Reading a nanobody interface on a nucleotidyl transferase domain

An aspartate sits in a loop just beyond a leucine-rich helix, placing a negative charge beside a greasy stretch of surface. It belongs to our target, a bacterial polymerase nucleotidyl transferase domain-containing protein, and the binder is a nanobody. Every structure here is computed, and every effect comes from comparing predicted interfaces rather than from measurement.

The target sequence is: MNIKTVKEYEYYRKNWRDYSNRLKSEVLKVLPDAEVYVFGSVVRGNTHPTSDIDVLIVSREFKNIKKRIETHAQLRLLFLDIPFEFHLITPEKLPFYKKMAKGAIVRV

The starting nanobody is: EVQLVESGGGLVQAGGSLRLSCAASGSTSNIGLMGWYRQAPGKQRVVVASITPGGRTEYSNSVKGRFTISRDNAKNTVYLQMNSLKPEDTAVYYCWLRTKGFEQYWGQGTQVTVSS

Co-folded model of the target and the binder:
Amino acid sequence: MNIKTVKEYEYYRKNWRDYSNRLKSEVLKVLPDAEVYVFGSVVRGNTHPTSDIDVLIVSREFKNIKKRIETHAQLRLLFLDIPFEFHLITPEKLPFYKKMAKGAIVRV
Amino acid sequence: EVQLVESGGGLVQAGGSLRLSCAASGSTSNIGLMGWYRQAPGKQRVVVASITPGGRTEYSNSVKGRFTISRDNAKNTVYLQMNSLKPEDTAVYYCWLRTKGFEQYWGQGTQVTVSS
């Protein structure tokens, strides 16, 4: 990863709220029932230079593993330039993530 | 304003190869992610490959190992080398880019038809 890419990633991390909103807009085009959350170090404000933006995408459609794999691949392709880390889950898993995050989670 | 012009589509037999090109012109100083979408008859337009300014690439599972995306930043041009083509690759292929300000631009599309 070159220095220009590192500085661009730092910019995206500092502006994670705006980029998460843009992500949500794209997700809802294909998954109208989806909920999008951001959690972890960007929410706490203690990121490292290599930290990702942890994104949680919640949809009943992800019970279908083929749909989940395809969606993950599509999001990766669409947002390759932004340091997102995608977590695609069904609604039943959401309470576990909220507990794990210990308050460092926001709904987009 | 960015304009995208694709070329290189056509008819090819299964197992063959094609190379698509897409040149960006206009206000090109803020180009970020570039990529290729395709739309098969009766299906939604989907992304198949993308490439960052630094050359990092990603592919959909359906084309991984057969397609190669590359870009020439000096020419603001993105390429898609398509090898081992299958009938299911038949689609209109669209060049796409997103600026660092999240403005999106699309080409007119180029038809790729793979006969069995």
């Amino acid at each position: 990863m070159n220095i220009k890419t590192v500085k661009e990633y730092e910019y995206y991390r500092k502006n994670w709220r705006d980029y998460s909103n843009r992500l949500k807009s794209e997700v809802l085009k294909v998954l109208p029932d989806a909920e999008v959350y951001v959690f972890g170090s960007v929410v706490r404000g203690n990121t490292h230079p290599t930290s990702d933006i942890d994104v949680l995408i919640v949809s009943r459609e992800f019970k279908n593993i083929k749909k989940r794999i395809e969606t993950h691949a599509q999001l990766r392709l669409l947002f390759l330039d932004i340091p997102f880390e995608f977590h695609l889950i069904t609604p039943e898993k959401l309470p576990f993530y909220k507990k794990m995050a210990k308050g460092a989670i926001v709904r987009v | 304003e960015v304009q995208l012009v694709e070329s290189g589509g056509g008819l090819v037999q299964a197992g063959g190869s094609l190379r698509l090109s897409c040149a960006a012109s206009g206000s090109t100083s803020n180009i970020g992610l570039m990529g290729w979408y395709r739309q098969a008859p009766g299906k939604q337009r989907v992304v198949v490959a993308s490439i960052t300014p630094g050359g990092r690439t990603e592919y959909s599972n359906s084309v991984k190992g057969r397609f190669t995306i590359s870009r020439d930043n000096a020419k603001n041009t993105v390429y898609l080398q398509m090898n081992s083509l299958k009938p299911e690759d038949t689609a209109v292929y669209y060049c796409w880019l997103r600026t660092k300000g999240f403005e999106q631009y699309w080409g007119q599309g180029t038809q790729v038809t793979v006969s069995s």

Numbering runs sequentially along each chain. That aspartate is the target's Asp81, next to Leu77, Leu78 and Leu80. The nanobody covers these leucines with Leu33 from CDR1, Val47 from the framework, and Ser50, Thr52, Arg56 and Glu58 from CDR2. From CDR3, Arg98 pairs with target Asp81, Lys100 pairs with target Glu8, and Phe102 lies against a partly aromatic patch. All substitutions are in the nanobody, and each variant is built on and compared with the current lead, initially the starting design.

What happens with Gly101 to Asp and Gln104 to Arg, both in CDR3? The pair is expected to make little difference, so the lead stays. Position 101 only grazes target Arg22 either way. Arg104 turns a faint contact with target Glu26 into a salt bridge, but also approaches the positive Lys29, so attraction and repulsion may cancel.

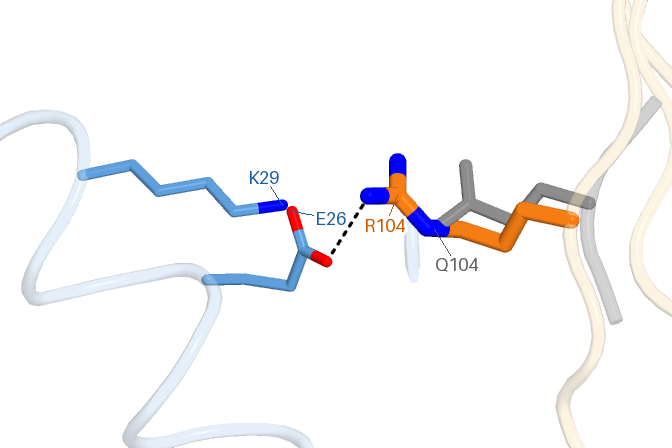
Gln104 to Arg near target Glu26 and Lys29, with the old side chain in gray, the new one in orange and target residues in blue. Throughout, dashed lines are the polar contacts of just the one model drawn; some don't hold up in repeat predictions, and the text doesn't count them.

How about Ile51 to Glu with Glu58 to Leu, in CDR2? This variant is expected to help, and it becomes the current lead. Leu58 keeps the glutamate's packing against target Leu77 and Leu80 and adds Arg76, plausibly because a hydrocarbon side chain suits both leucines and an arginine's long stem. Ile51 only brushes target Leu80, and Glu51 has no lasting contact, so any contribution it makes is probably indirect.

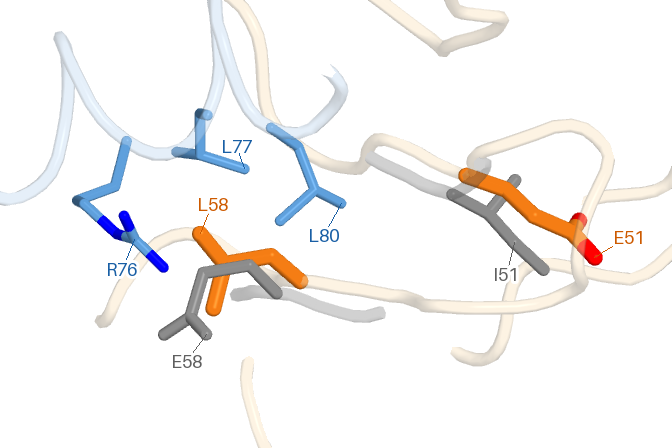
Glu58 to Leu and Ile51 to Glu, with target Arg76, Leu77 and Leu80.

What does Arg56 to Trp do alongside Leu58 to Gly? Together they are expected to hurt. In the lead, Arg56 hydrogen-bonds to the backbone of target Leu80, whereas tryptophan hardly reaches that residue. Glycine has no side chain to cover target Arg76, Leu77 and Leu80, and the nanobody's Ser50 also stops packing on Leu77. CDR2 appears to loosen its hold in several places.

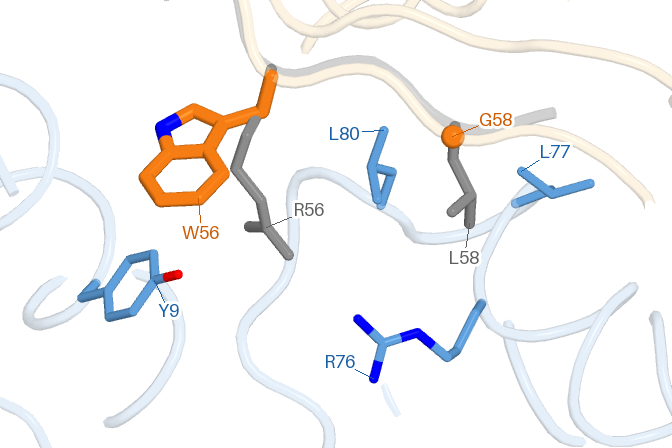
Arg56 to Trp and Leu58 to Gly, with target Tyr9, Arg76, Leu77 and Leu80.

And Gly32 to Asp in CDR1, combined with Leu58 to Ala? The combination is expected to hurt. Alanine still packs on target Leu77 and Leu80 but falls short of Arg76. Where Gly32 just skims target Tyr12 and Asp81, aspartate puts a negative charge beside Asp81, and the neighboring Leu33 loses its packing there. Repulsion or the shorter side chain could be responsible.

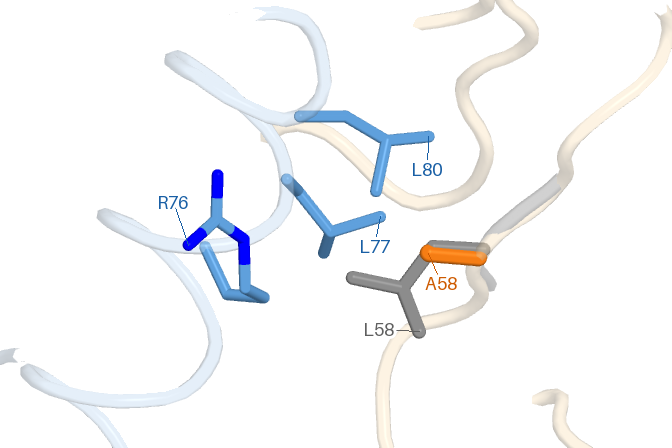
Leu58 to Ala, with target Arg76, Leu77 and Leu80.

What follows from Leu33 to Trp and Lys100 to His? These are expected to hurt badly, leaving no reliable binding pose. In the lead, Leu33 nestles against target Leu78, Leu80 and Asp81, while Lys100 has a salt bridge to target Glu8 and a backbone hydrogen bond to Tyr19. Tryptophan may be too bulky, and histidine is shorter than lysine and mostly uncharged, but neither idea can be checked without a pose.

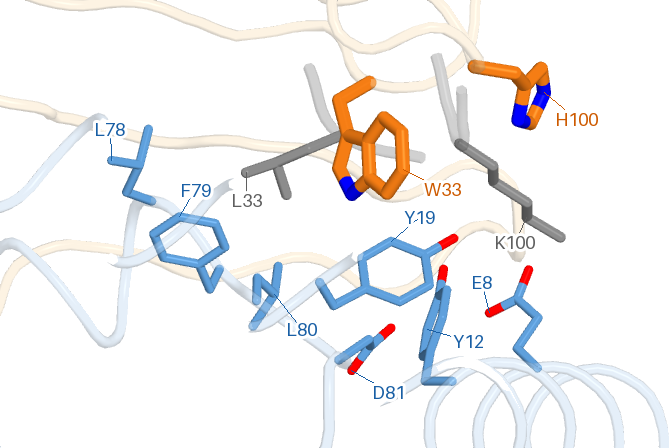
Leu33 to Trp and Lys100 to His, with target Glu8, Tyr12, Tyr19 and Leu78 through Asp81.

How does the nanobody respond to Arg98 to Tyr and Lys100 to Leu? This variant is expected to hurt severely, and its placement on the target becomes uncertain. Arg98 normally forms a salt bridge with target Asp81 and a hydrogen bond to the backbone of Leu78. With Lys100 gone too, CDR3 probably lacks any positive partner for target Asp81 and Glu8.

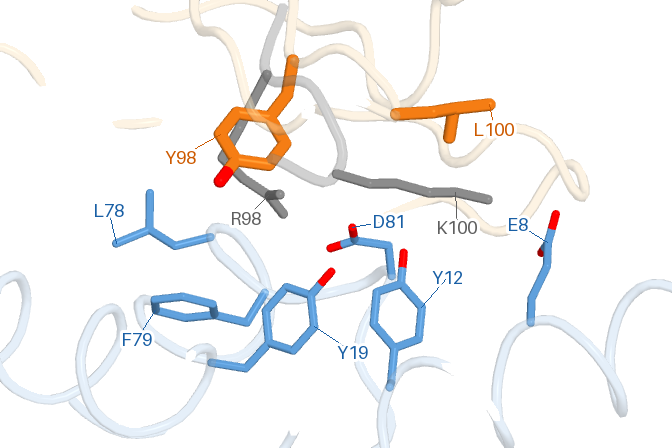
Arg98 to Tyr and Lys100 to Leu, laid onto the lead's pose, with target Glu8, Tyr12, Tyr19, Leu78, Phe79 and Asp81.

What about Ser50 to Thr with Leu58 to Glu? The pair is expected to help, and both substitutions carry forward in a new lead. Threonine, like serine, packs on target Leu77 and hydrogen-bonds to its backbone, though its extra methyl group may fit more snugly. Glu58 keeps the packing on target Leu77 and Leu80 and now forms a salt bridge with Arg76. The starting design has the same glutamate without that bridge, so its value seems to depend on its surroundings.

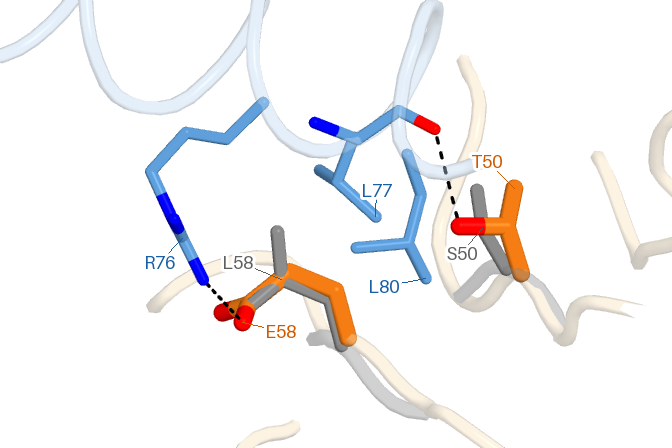
Leu58 to Glu and Ser50 to Thr, with target Arg76, Leu77 and Leu80.

What if Thr50 to Ser is paired with Thr99 to Asp in CDR3? That is expected to hurt, for reasons the contacts do not reveal. Position 50 keeps the same interactions with target Leu77, position 99 has no steady contact in either form, and the nanobody's Arg56 even gains packing on target Leu80. The result fits a preference for threonine at 50, but the new aspartate could equally be the cause.

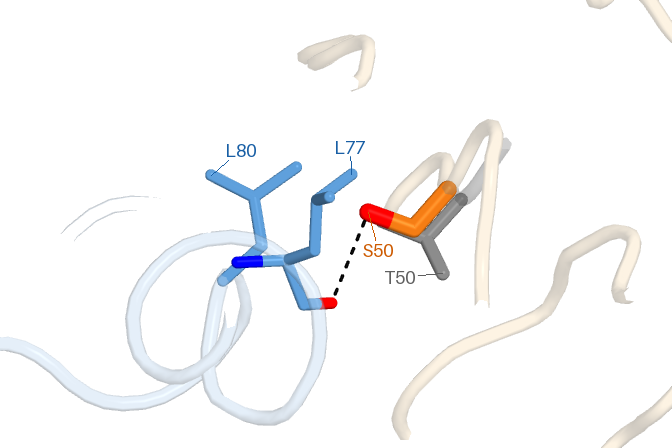
Thr50 to Ser, with target Leu77 and Leu80.

Where do Gly32 to Met and Arg98 to Gln take the design? They are expected to hurt a great deal, and no dependable pose emerges. Glutamine can donate hydrogen bonds but cannot replace arginine's salt bridge to target Asp81. Methionine also adds bulk where glycine lightly touches target Tyr12 and Asp81, which might crowd the same spot.

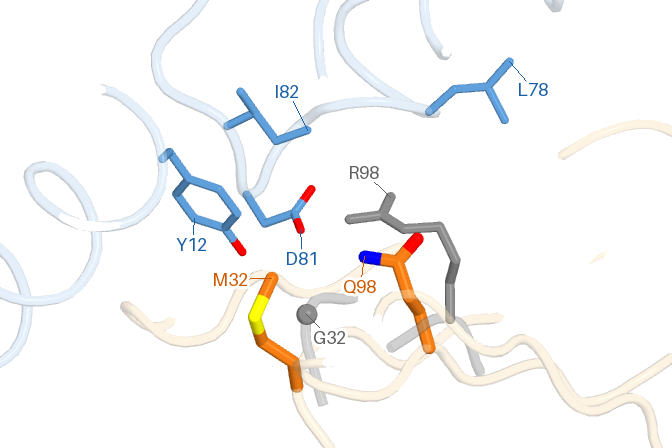
Arg98 to Gln and Gly32 to Met, laid onto the lead's pose, with target Tyr12, Leu78, Asp81 and Ile82.

What is the effect of Arg98 to Tyr with Phe102 to Trp? The variant is expected to hurt sharply and cannot be placed with confidence. In the lead, Phe102 sits against target Tyr19, Arg22, Phe79 and Ile82, a good setting for an aromatic ring. Tryptophan might overfill it, although losing Arg98's charge could explain the outcome alone.

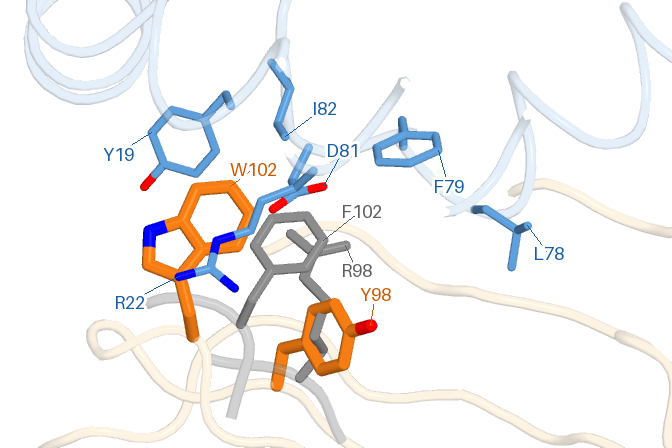
Phe102 to Trp and Arg98 to Tyr, laid onto the lead's pose, with target Tyr19, Arg22, Leu78, Phe79, Asp81 and Ile82.

How do Gly32 to Asp and Pro53 to Leu fare? They are expected to hurt. Asp32 gains a hydrogen bond to target Tyr12 but lies near the like charges of Glu8 and Asp81. Leu53 in CDR2 only grazes target Lys4, where proline has no steady contact. On target Leu80, the nanobody's Arg56 gains packing while Leu33 loses it. Both variants carrying Asp32 fall behind, suggesting that this acidic corner disfavors more acid.

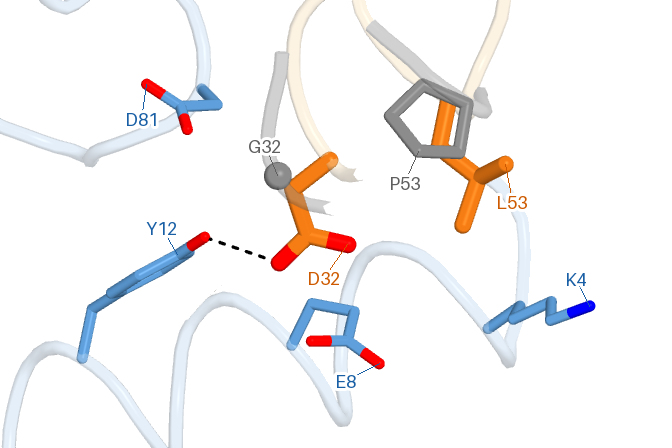
Gly32 to Asp and Pro53 to Leu, with target Lys4, Glu8, Tyr12 and Asp81.

What comes of Arg98 to Pro and Phe102 to Tyr? The two are expected to hurt heavily, with no trustworthy pose. Proline offers nothing to target Asp81 or the Leu78 backbone, and may distort the base of CDR3. Tyrosine only adds a hydroxyl to the ring facing target Tyr19 and Phe79, but its own effect cannot be separated out.

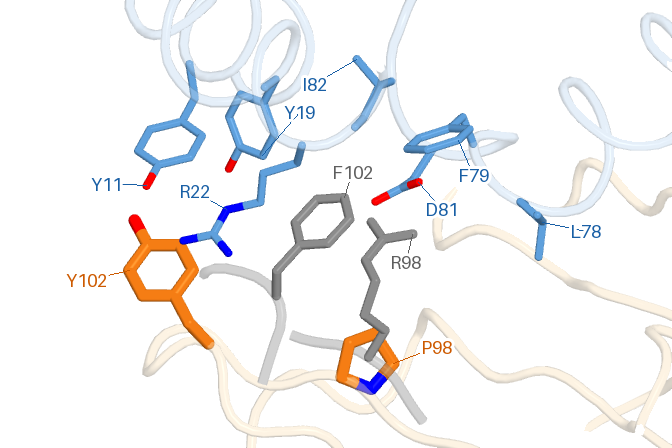
Phe102 to Tyr and Arg98 to Pro, laid onto the lead's pose, with target Tyr11, Tyr19, Arg22, Leu78, Phe79, Asp81 and Ile82.

What about Thr50 to His and Tyr59 to Arg, both in CDR2? This pair is expected to hurt. Histidine preserves the packing and hydrogen bond to target Leu77, and position 59 remains marginal there. The nanobody's Arg56 picks up target Tyr9, but its Leu33 and Val47 both lose their packing on target Leu78. One reading is that the larger ring at 50 nudges the surfaces apart.

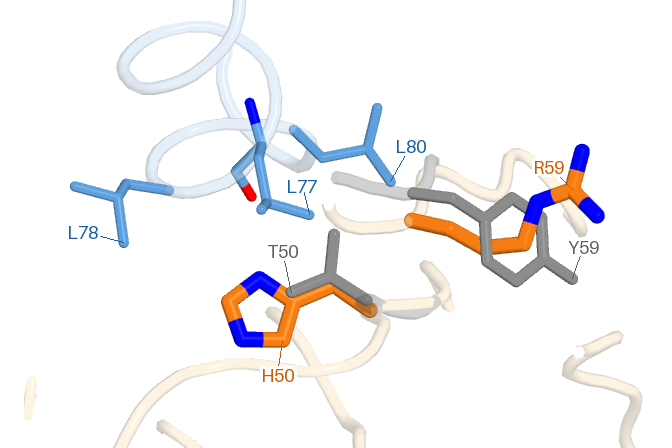
Thr50 to His and Tyr59 to Arg, with target Leu77, Leu78 and Leu80.

How does Glu58 to Lys play out with Gly101 to Asp? It is expected to hurt. Lysine packs on target Arg76, Leu77 and Leu80, but the salt bridge is gone and a positive side chain now lies beside the arginine. Position 101 still scarcely touches target Arg22, so the charge reversal is the likelier cause.

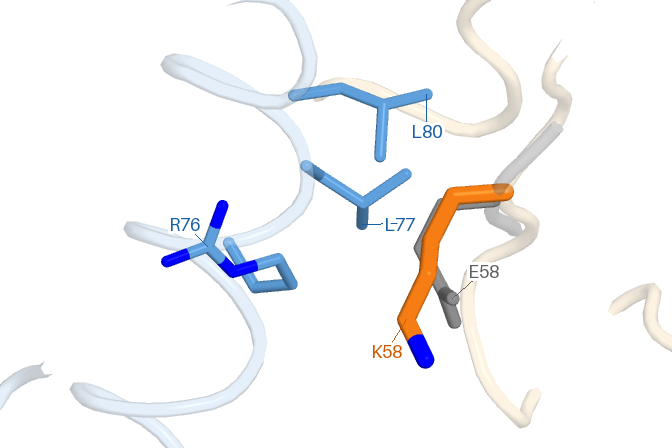
Glu58 to Lys, with target Arg76, Leu77 and Leu80.

What happens with Thr52 to Gln and Arg98 to Ile? The variant is expected to hurt greatly, and its pose is unresolved. Thr52 packs on target Leu80 and Asp81, where glutamine may be too long. Isoleucine can make neither of Arg98's polar interactions. Every variant lacking that arginine loses a credible pose, which points to a central role, though each carries another substitution.

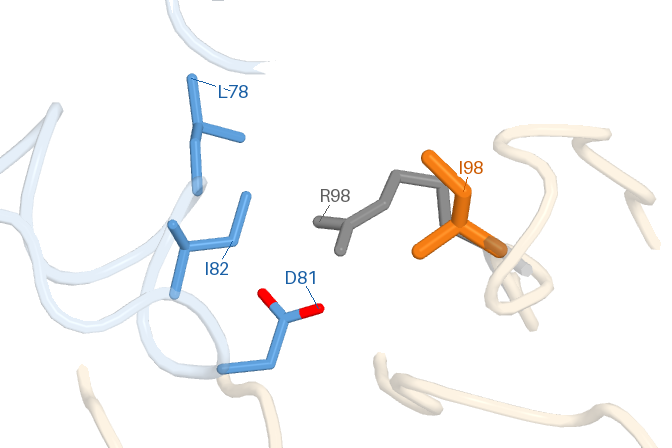
Arg98 to Ile, laid onto the lead's pose, with target Leu78, Asp81 and Ile82.

And Leu33 to Phe with Thr52 to Val? These are expected to hurt considerably. Phe33 holds on to target Leu78 and Asp81 but loses Leu80, while valine packs on Leu80 and Asp81 as threonine does. Elsewhere, the nanobody's Val47 gains a backbone hydrogen bond to target Gln74, and its Lys100 loses packing on target Tyr12. The ring may shift the fit, but these modest changes do not fully explain so large a drop.

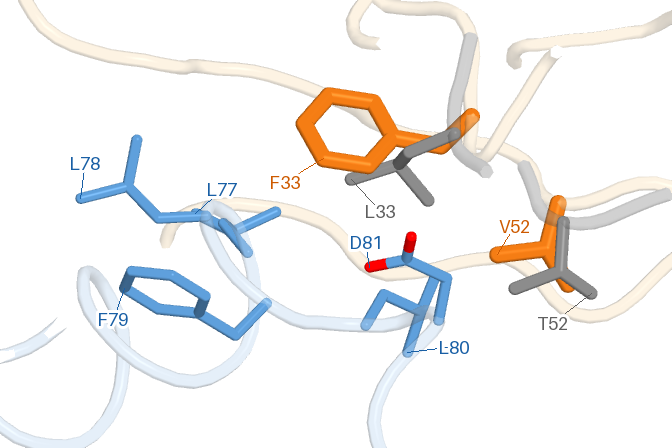
Leu33 to Phe and Thr52 to Val, with target Leu77 through Asp81.

The best design overall carries just Ser50 to Thr and Ile51 to Glu, with position 58 back at glutamate. Its modelled interface is confident and is predicted to be far better than the starting one.

Its sequence is: EVQLVESGGGLVQAGGSLRLSCAASGSTSNIGLMGWYRQAPGKQRVVVATETPGGRTEYSNSVKGRFTISRDNAKNTVYLQMNSLKPEDTAVYYCWLRTKGFEQYWGQGTQVTVSS

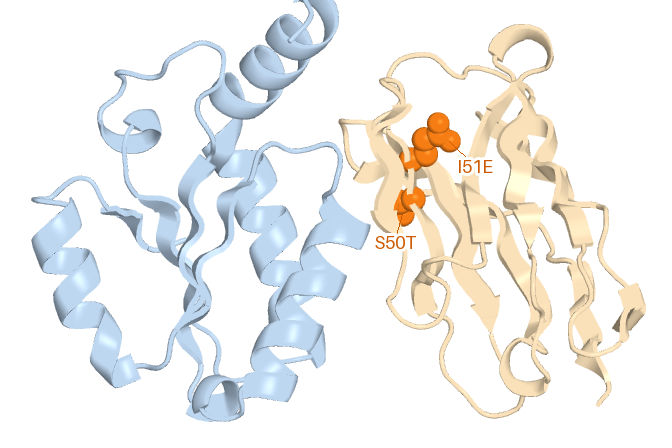
The final complex, with the target in pale blue, the nanobody in pale orange and side chains that differ from the start as orange spheres.

What does this target want from a binder? The predictions favor arginine at nanobody position 98, engaging target Asp81 and the Leu78 backbone. Around it, they favor close cover of the target's leucines by Leu33, Val47, Thr50 and Thr52, with Arg56 bonding to the backbone of target Leu80. Position 58 seems to need enough length to reach target Arg76, preferably with a negative charge. The favored CDR3 also keeps Lys100, finally modelled against target Tyr11 and Tyr12, and Phe102 against target Tyr19, Arg22, Phe79 and Ile82.

Because the substitutions come in pairs, these preferences are inferences. With that caution, the predictions argue against replacing Arg98, against rings at nanobody positions 33 and 50, against aspartate at 32, and against a tiny or positive side chain at 58.